Good afternoon. The target here was a MoaD/ThiS family protein from Xanthomonadaceae; members of this family typically act as small sulfur carriers. The sequence may be one domain of a larger protein.

Target sequence: MDRKEDGAAASAPSLADVVVLIPSGLRRFTGQAGSVDVQAETVGQALRLISDQYPLLRTQMFAGDQQLRRFINVFLNSKDIRFLQQEQTPLRPQDVITILPAIAGG

The binder was a 75-residue minibinder, and the first parent sequence was this one.

Starting design: QKEEDELFEFERATEEIERAFSKRYRYYQERMKKAEEAGDGEAVKRLEKKLEKFIKMIIAFYQYYEEVRAELEKQ

Predicted starting complex, target first:
């Protein structure tokens, strides 16, 4: 029965249309956008796509080797991704990703 | 210049609130870590409930902020 989920190969898994909410302290790095729509399969991909689109945001969120900084909190809907599959957490259409930077990053 | 002051004051107040969110969330994370190290499963459950409610509040704040910001930008 697991073969039916392999429809990813046959019907190429759709990228999920999700929204990423940007905190006001980071909106100066997204051209004042408070939310950014992205298509991605996982939380990590979504964050990477946004950081590629906004290079200044990338330096705030990642340590330069695509490792999310530990002082960046990321929620998928109402759950911290640390309690899910971290950056590998799969996305579904209309999911909401929320970014909350910690103070200690200064 | 005075109308711009209102927008900047709104932005600054929002940053203070988000900074408070981050501080409180980190405090809960540290308490969660200590509860896990102590093996206190009931404390972990209580903290998880608090975290979930707190995250919902943060999301609601961001969505409200987006709406207000969008209205101010439309002037």
């Amino acid at each position: 029965m697991d073969r039916k989920e392999d429809g990813a190969a046959a019907s190429a898994p759709s990228l999920a249309d999700v929204v990423v909410l940007i905190p006001s302290g980071l909106r100066r790095f997204t051209g004042q956008a408070g939310s950014v729509d992205v298509q991605a399969e996982t939380v990590g991909q979504a964050l990477r796509l946004i950081s590629d689109q906004y290079p200044l945001l990338r330096t705030q969120m990642f340590a330069g080797d695509q490792q999310l900084r530990r002082f960046i909190n990321v929620f998928l809907n109402s759950k911290d991704i640390r309690f899910l599959q971290q950056e590998q957490t799969p996305l579904r259409p209309q999911d909401v990703i929320t970014i909350l930077p910690a103070i200690a990053g200064g | 210049q005075k109308e711009e002051d209102e927008l900047f004051e709104f932005e600054r107040a929002t940053e203070e609130i988000e900074r408070a969110f981050s501080k409180r969330y980190r405090y809960y994370q540290e308490r969660m870590k200590k509860a896990e190290e102590a093996g206190d499963g009931e404390a972990v459950k209580r903290l998880e409930k608090k975290l979930e409610k707190f995250i919902k509040m943060i999301i609601a704040f961001y969505q409200y902020y987006e709406e207000v910001r969008a209205e101010l930008e439309k002037q």

Every structure and every binding effect I describe was computed, not measured, and any of them could be wrong.

In the model, two binder helices lay across the target. Helix 1 placed Glu18 against the target's Pro23 and Ser24, with hydrogen bonds to Ser24. Further along, Phe21 and Tyr25 met a nonpolar patch built from the target's Phe75 and Leu100, while Ser22 hydrogen-bonded to the backbone of Pro101 and Gln29 to Asn73. Helix 2 laid Ile55 over Phe75, Ser78 and Lys79, and Ile59 against Thr98. Tyr62 sat on Leu21, Pro23 and Thr98. Near the end of that helix, Tyr65 and Glu66 reached Arg27, and Arg69 reached Gln32.

Substitutions were made on this parent, and a mutant became the new parent only if it ranked better.

## Mutant 1: R19Q + Q63H

The first mutant combined R19Q on helix 1 with Q63H on helix 2, and predicted binding was essentially unchanged. The parent sequence stayed as it was. Both positions lay at the margin of the interface: Arg19 only grazed the target's Ile103, and Gln63 only grazed Leu21. The model gave no trustworthy placement for the mutant, so its new contacts can't be read. The likely reason for the flat result is that neither original side chain had much contact to lose.

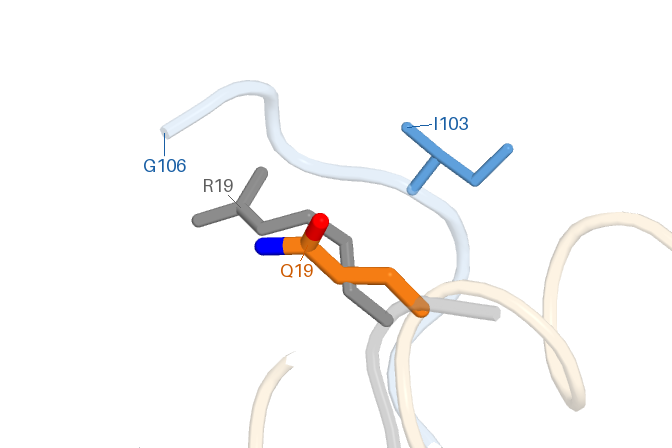
Close-up of R19Q, with the old side chain in gray, the new one in orange and the target's Ile103 and Gly106 in blue. Only one of the repeated predictions is pictured each time, with dashes for its possible hydrogen bonds; the text follows the consensus of the predictions, so the two can differ.

## Mutant 2: E15T + E18A

Next came E15T + E18A, two substitutions on helix 1, and this pair was predicted to impair binding. The parent sequence was kept. Glu15 had made only slight contact with the target's Ser24. Glu18 had done far more, resting on Pro23 and Ser24 and hydrogen-bonding to Ser24, including its backbone. Alanine has no polar group with which to replace those bonds, which may account for the loss. The two changes were made together, though, and the mutant's own pose was too uncertain to show what replaced the old contacts.

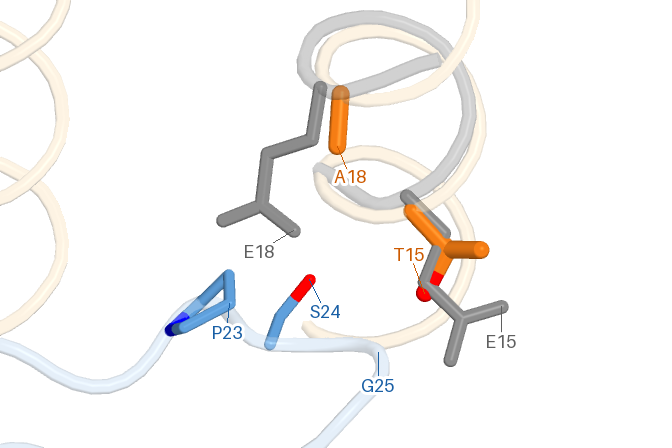
Close-up of E15T + E18A laid onto the parent's pose, with the target's Pro23, Ser24 and Gly25.

## Mutant 3: I55R + Y62N

The third mutant, I55R + Y62N, changed two helix 2 positions, and the modelled interface deteriorated. The parent sequence remained in place. Ile55 had covered the target's Phe75, Ser78 and Lys79. Tyr62 had packed on Leu21, Pro23 and Thr98 and hydrogen-bonded to the backbone of Ile99. One plausible reason is that arginine brought a positive charge close to Lys79, while asparagine gave up an aromatic ring beside nonpolar residues. No reliable pose came back, and the pair can't be separated.

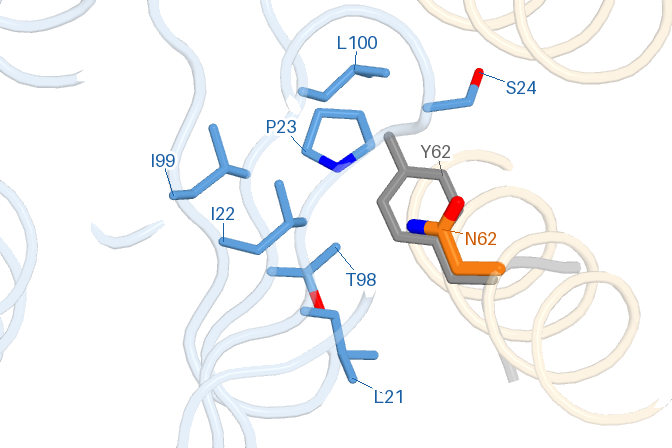
Close-up of Y62N laid onto the parent's pose, with the target's Leu21, Ile22, Pro23, Ser24, Thr98, Ile99 and Leu100.

## Mutant 4: M32Y + Y62H

M32Y on helix 1 was joined to Y62H on helix 2, and predicted binding was improved. Both substitutions were carried forward into a new parent sequence. Met32 had only skimmed the target's Phe83, whereas Tyr32 packed on it. At position 62, histidine kept contact with Leu21 but gave up Pro23 and Thr98; its side chain now hydrogen-bonded to the backbone of Ile22 and Gly34. Elsewhere, the binder's Glu52 formed a salt bridge with Lys79. An aromatic residue facing Phe83 is a natural match and may have helped, but the mutant doesn't tell us how much each change contributed.

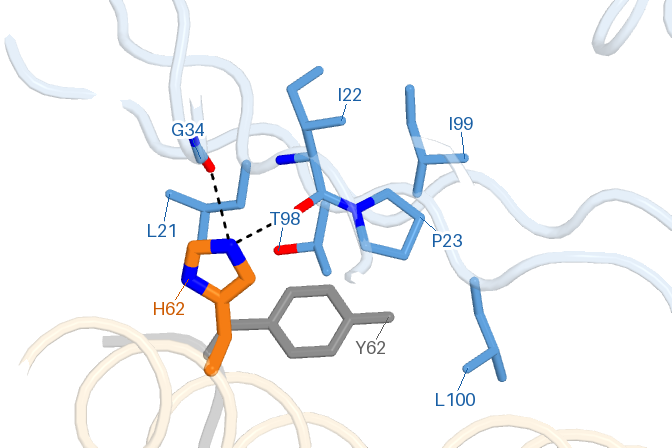
Close-up of Y62H, with the target's Leu21, Ile22, Pro23, Gly34, Thr98, Ile99 and Leu100.

## Mutant 5: Q29K + Y65M

On that new parent, Q29K + Y65M was predicted to impair binding severely. Neither substitution was kept. Gln29, on helix 1, had been in light contact with the target's Asn73, Asp80 and Arg82. Tyr65, on helix 2, had packed on Arg27. Lysine's positive charge may have been unwelcome near Arg82, although Asp80 close by could have offset it. Methionine, for its part, removed an aromatic ring from beside Arg27. With no confident placement of the mutant, the share of each change stays open.

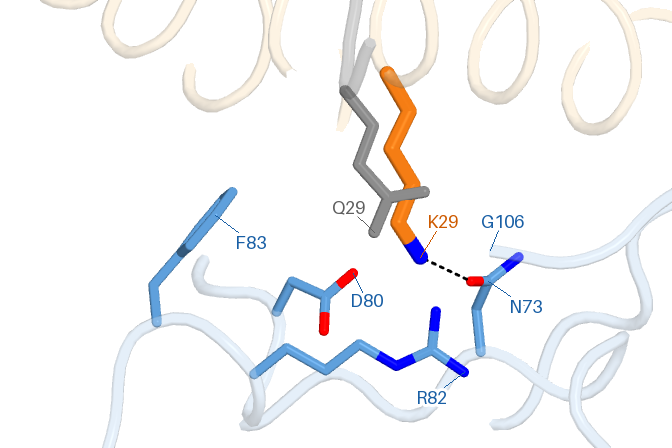
Close-up of Q29K, with the target's Asn73, Asp80, Arg82, Phe83 and Gly106.

## Mutant 6: A43G

A43G was a single substitution near the start of helix 2, and the modelled interface improved. Glycine at 43 became part of the parent sequence. Neither alanine nor glycine made steady contact with the target here, so any benefit had to be indirect. The one recorded difference was on the other helix, where the binder's Phe21 now packed on Leu100. Glycine is smaller and more flexible than alanine, but the contacts don't show how that would have led to a better prediction.

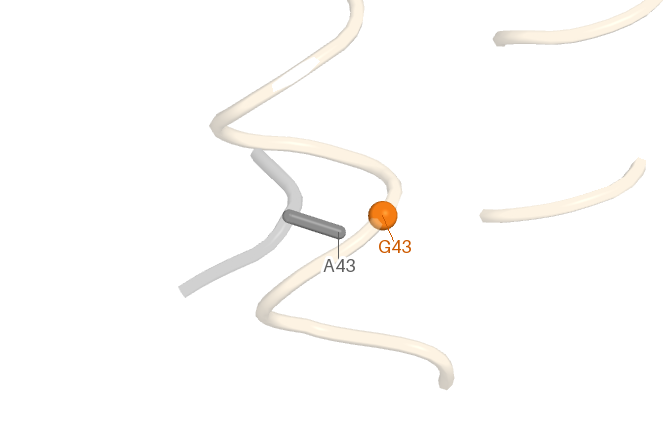
Close-up of A43G, where no target residue is close enough to be drawn.

## Mutant 7: R19Y + Y32E

Here R19Y and Y32E were both placed on helix 1, and predicted binding was strongly reduced. The parent sequence went on unchanged. Arg19 had no steady partner on the target. Tyr32 was the residue packed on Phe83, and a charged glutamate is a poor substitute for an aromatic ring against phenylalanine. That is the more readable half of the result, but R19Y was present too, and the model could not settle on a pose.

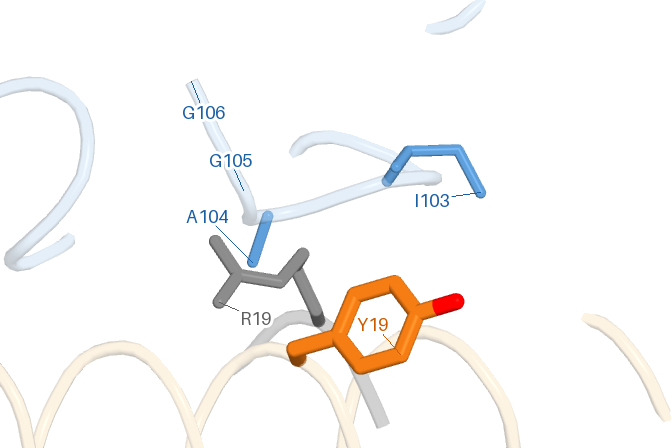
Close-up of R19Y, with the target's Ile103, Ala104, Gly105 and Gly106.

## Mutant 8: I58L

I58L, alone on helix 2, was predicted to impair binding by a wide margin, so isoleucine stayed. In the parent, Ile58 packed on the target's Phe75. In the mutant, the whole binder settled differently and Leu58 packed on Leu100 instead. The two side chains are equally greasy and equal in size; they differ in where they branch. The simplest inference is that shape mattered at this position, since nonpolar character was preserved.

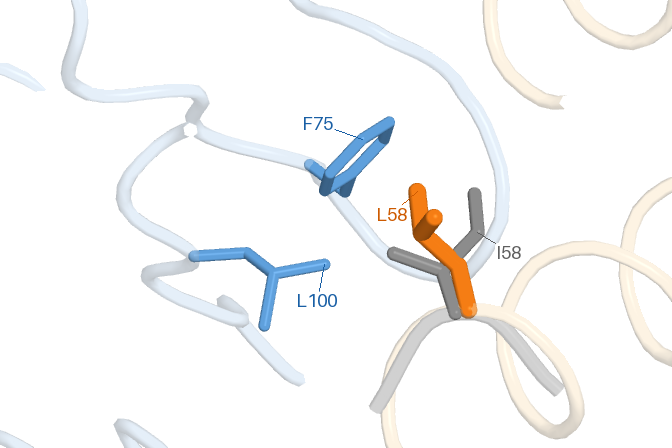
Close-up of I58L, with the old binder laid onto the new pose and the target's Phe75 and Leu100.

## Mutant 9: E52S + K56H

With E52S + K56H, both on helix 2, the modelled interface deteriorated sharply. The parent sequence kept its glutamate and lysine. Glu52 had held a salt bridge with the target's Lys79 and a hydrogen bond with Ser78, while Lys56 had packed on Ser78. Serine carries no charge, so it could not have restored the salt bridge, and that is a reasonable suspect. How much K56H added is unknown, because the mutant had no dependable pose.

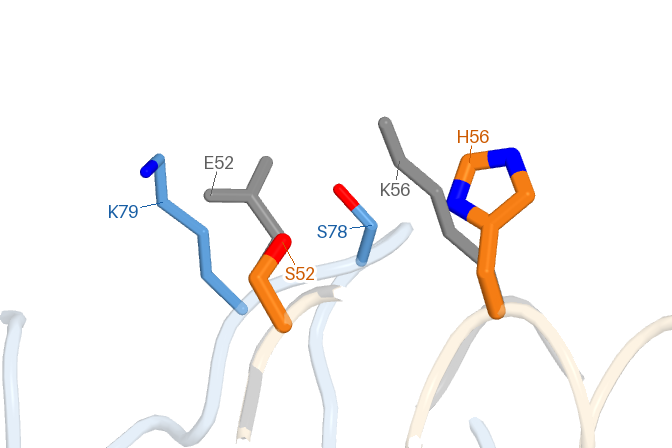
Close-up of E52S + K56H laid onto the parent's pose, with the target's Ser78 and Lys79.

## Mutant 10: E18L

E18L changed a single helix 1 residue, and predicted binding was greatly reduced. Glutamate was retained. In the current parent, the side chain of Glu18 hydrogen-bonded to the backbone of the target's Ser24 and Gly25 while also packing on Pro23 and Ser24. Leucine is of similar bulk and could in principle have packed, but it can't form those hydrogen bonds. This time nothing else had changed, so the loss belongs to position 18, even though the new arrangement could not be modelled with confidence.

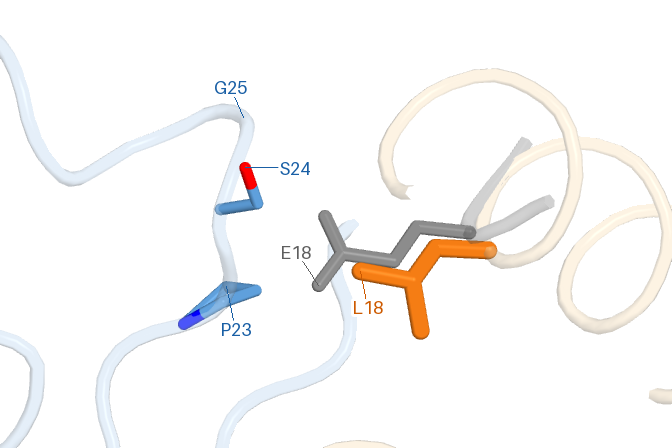
Close-up of E18L laid onto the parent's pose, with the target's Pro23, Ser24 and Gly25.

## Mutant 11: D5E + S22A

D5E + S22A, again on helix 1, was predicted to impair binding heavily. The parent sequence was not altered. Residue 5 had no steady target contact before or after. Position 22 did change: the side chain of Ser22 had hydrogen-bonded to the backbone of Pro101, whereas Ala22 packed on Leu100, and neighboring Phe21 lost its own packing on Leu100. The missing hydroxyl probably mattered, with the usual caution that two substitutions were made.

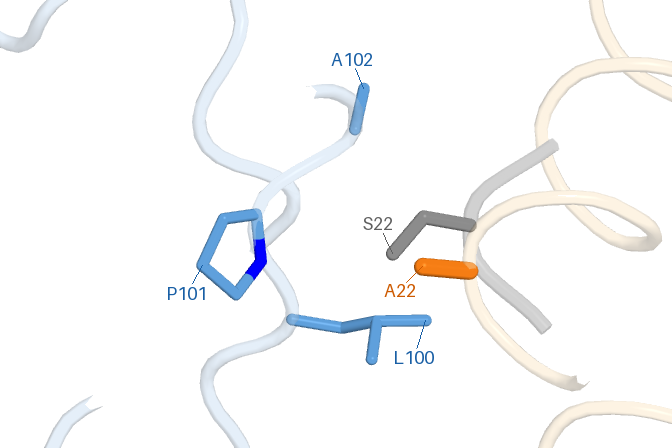
Close-up of S22A, with the target's Leu100, Pro101 and Ala102.

## Mutant 12: R19K + I55L

R19K on helix 1 was paired with I55L on helix 2, and the modelled interface became far worse. Both changes were dropped. Arg19 still had no steady contact, and lysine preserved its charge. Ile55 was much busier, packed on the target's Phe75, Ser78, Lys79 and Asp80. Leucine is just as nonpolar, so a difference in shape is the likeliest explanation if position 55 was responsible. The mutant's pose was too uncertain to test that.

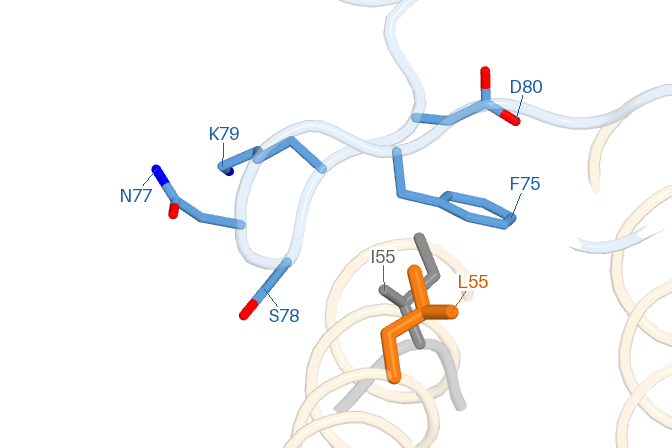
Close-up of I55L, with the target's Phe75, Asn77, Ser78, Lys79 and Asp80.

## Mutant 13: Q29G

Q29G was made by itself on helix 1, and it was predicted to impair binding badly. Glutamine remained in the parent sequence. Gln29 had hydrogen-bonded to the target's Asn73. Glycine has no side chain with which to do so, and it also tends to loosen a helix. Either effect could have contributed, and without a firm pose they can't be told apart.

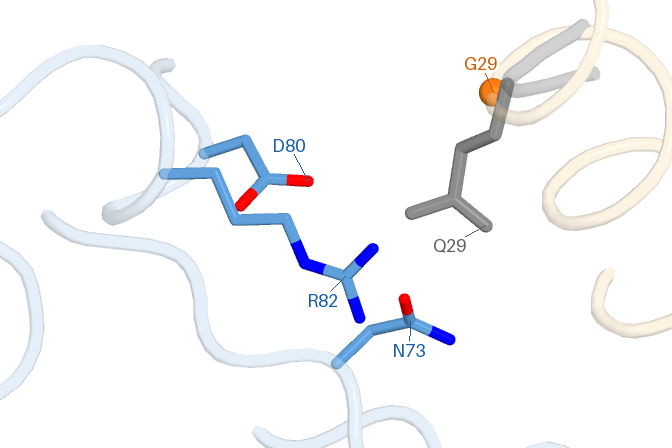
Close-up of Q29G laid onto the parent's pose, with the target's Asn73, Asp80 and Arg82.

## Mutant 14: F21L + Y65F

F21L on helix 1 and Y65F on helix 2 left predicted binding essentially unchanged, so the parent sequence was not replaced. Both new side chains touched the target more lightly, Leu21 at Leu100 and Phe65 at Ser24. In return, the binder's Thr14, Glu18 and Arg69 each gained a hydrogen bond to Ser24, though Thr14 no longer packed there. Those gains may have balanced the lighter packing. Both substitutions also kept the side chains nonpolar or aromatic, which was a mild change.

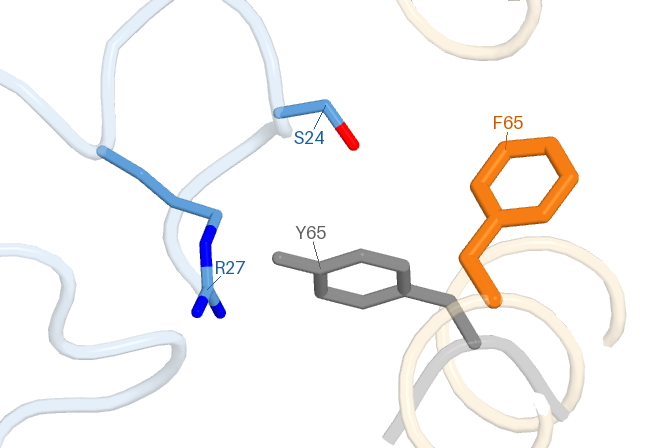
Close-up of Y65F, with the target's Ser24 and Arg27.

## Mutant 15: E18R + Y65Q

E18R + Y65Q, one substitution per helix, brought a large drop in predicted binding. The parent sequence held. Glu18 was still packed on Pro23 and Ser24 and hydrogen-bonded to the backbone of Ser24 and Gly25; Tyr65 packed on Ser24. Arginine reversed the charge at 18 and is longer, so it probably could not take over glutamate's role. Glutamine also removed the ring at 65. The pose was unreliable, and the two effects stay entangled.

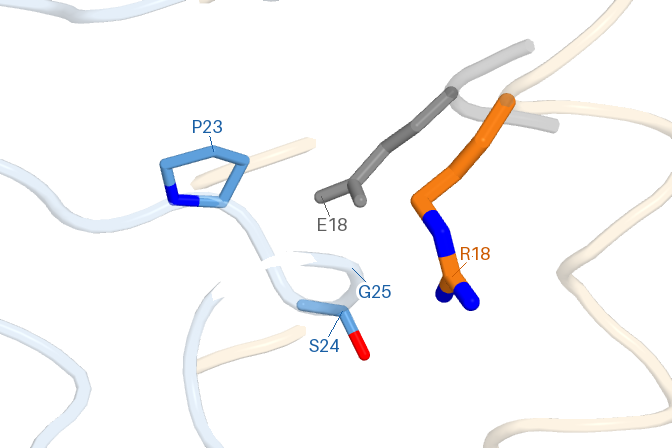
Close-up of E18R laid onto the parent's pose, with the target's Pro23, Ser24 and Gly25.

## Mutant 16: L51M + Y64A

L51M + Y64A, both on helix 2, was predicted to improve binding, and the pair entered the parent sequence. Met51 packed on the target's Phe83 just as Leu51 had. Position 64 had no steady contact with either side chain. The binder's Ile58 even lost its packing on Phe75. The listed contacts therefore don't explain the gain, and neither substitution can claim it.

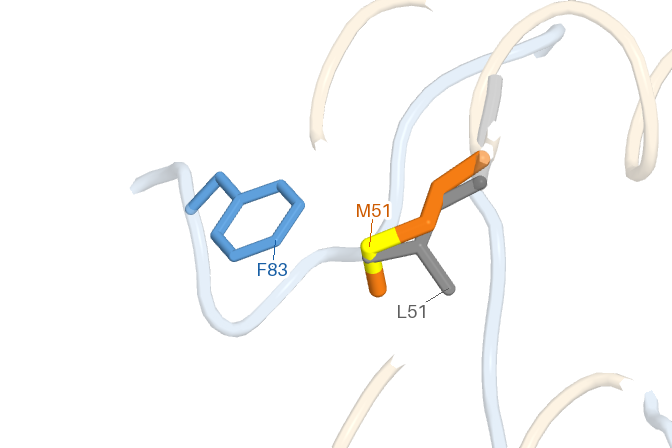
Close-up of L51M, with the target's Phe83.

## Mutant 17: E6K

E6K, near the beginning of helix 1, left predicted binding about where it was, and glutamate stayed. Neither side chain made steady contact with the target. Glu52 did lose its hydrogen bond and packing with Ser78, but that had no clear effect on the prediction. Position 6 probably lay too far from the interface to matter much.

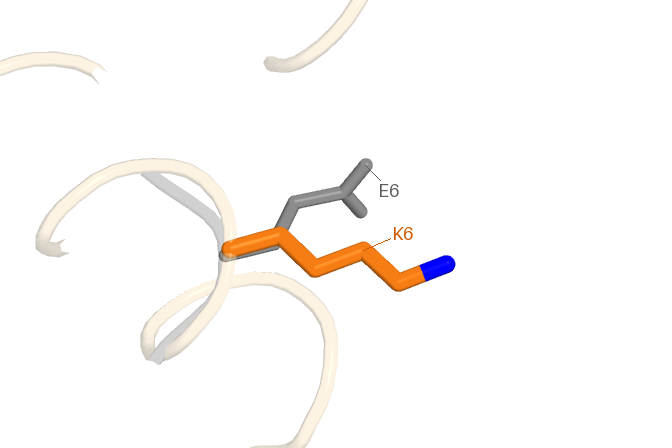
Close-up of E6K, where no target residue is close enough to be drawn.

## Where the design ended up

The best design overall was the parent sequence left by L51M + Y64A. It carried M32Y, A43G, L51M, Y62H and Y64A, and its binding was predicted to be far better than that of the starting design.

Final design: QKEEDELFEFERATEEIERAFSKRYRYYQERYKKAEEAGDGEGVKRLEKKMEKFIKMIIAFHQAYEEVRAELEKQ

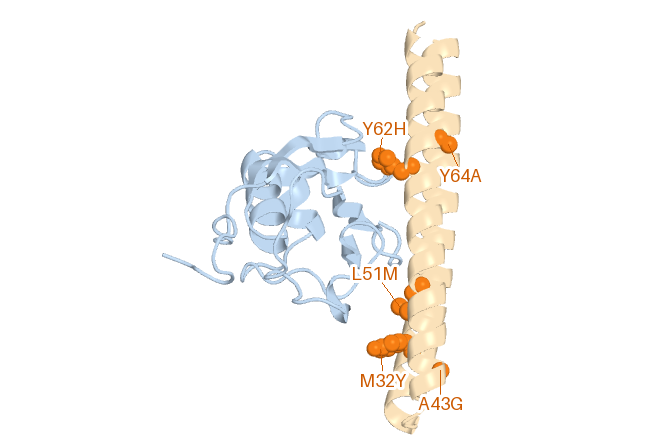
The whole final complex, with the target in pale blue, the binder in pale orange and the side chains that differ from the start as orange spheres.

## What this target wants from a binder

The predictions favored a glutamate at 18, facing the target's Pro23–Gly25 loop. Leucine alone failed badly in the model, and alanine and arginine also did poorly in pairs. Gln29, opposite Asn73, should stay too: glycine alone was costly, and lysine fared no better in company.

Around Phe75, the predictions favored isoleucine at 58, where even leucine alone was harmful. Ile55 looked similar, but both of its replacements were tested alongside other changes. Glu52 suits Lys79 by charge, and Ser22 suits the backbone of Pro101; the evidence for each comes from one paired mutant.

Phe83 appeared to want aromatic or nonpolar company: tyrosine at 32, and leucine or methionine at 51. A charge at 32 is best avoided. At 62, histidine was accepted where asparagine was not, again in pairs. At 65, an aromatic ring looked safer than methionine or glutamine, while the tyrosine hydroxyl seemed dispensable.

Finally, positions away from the target still counted. A43G improved the prediction without touching the target at all, so a lack of contact is no proof that a residue is irrelevant. One weak spot remained in the final model: Arg69 hydrogen-bonded to Gln32 but sat close to the target's Arg27, like charge near like. No mutant tested that position.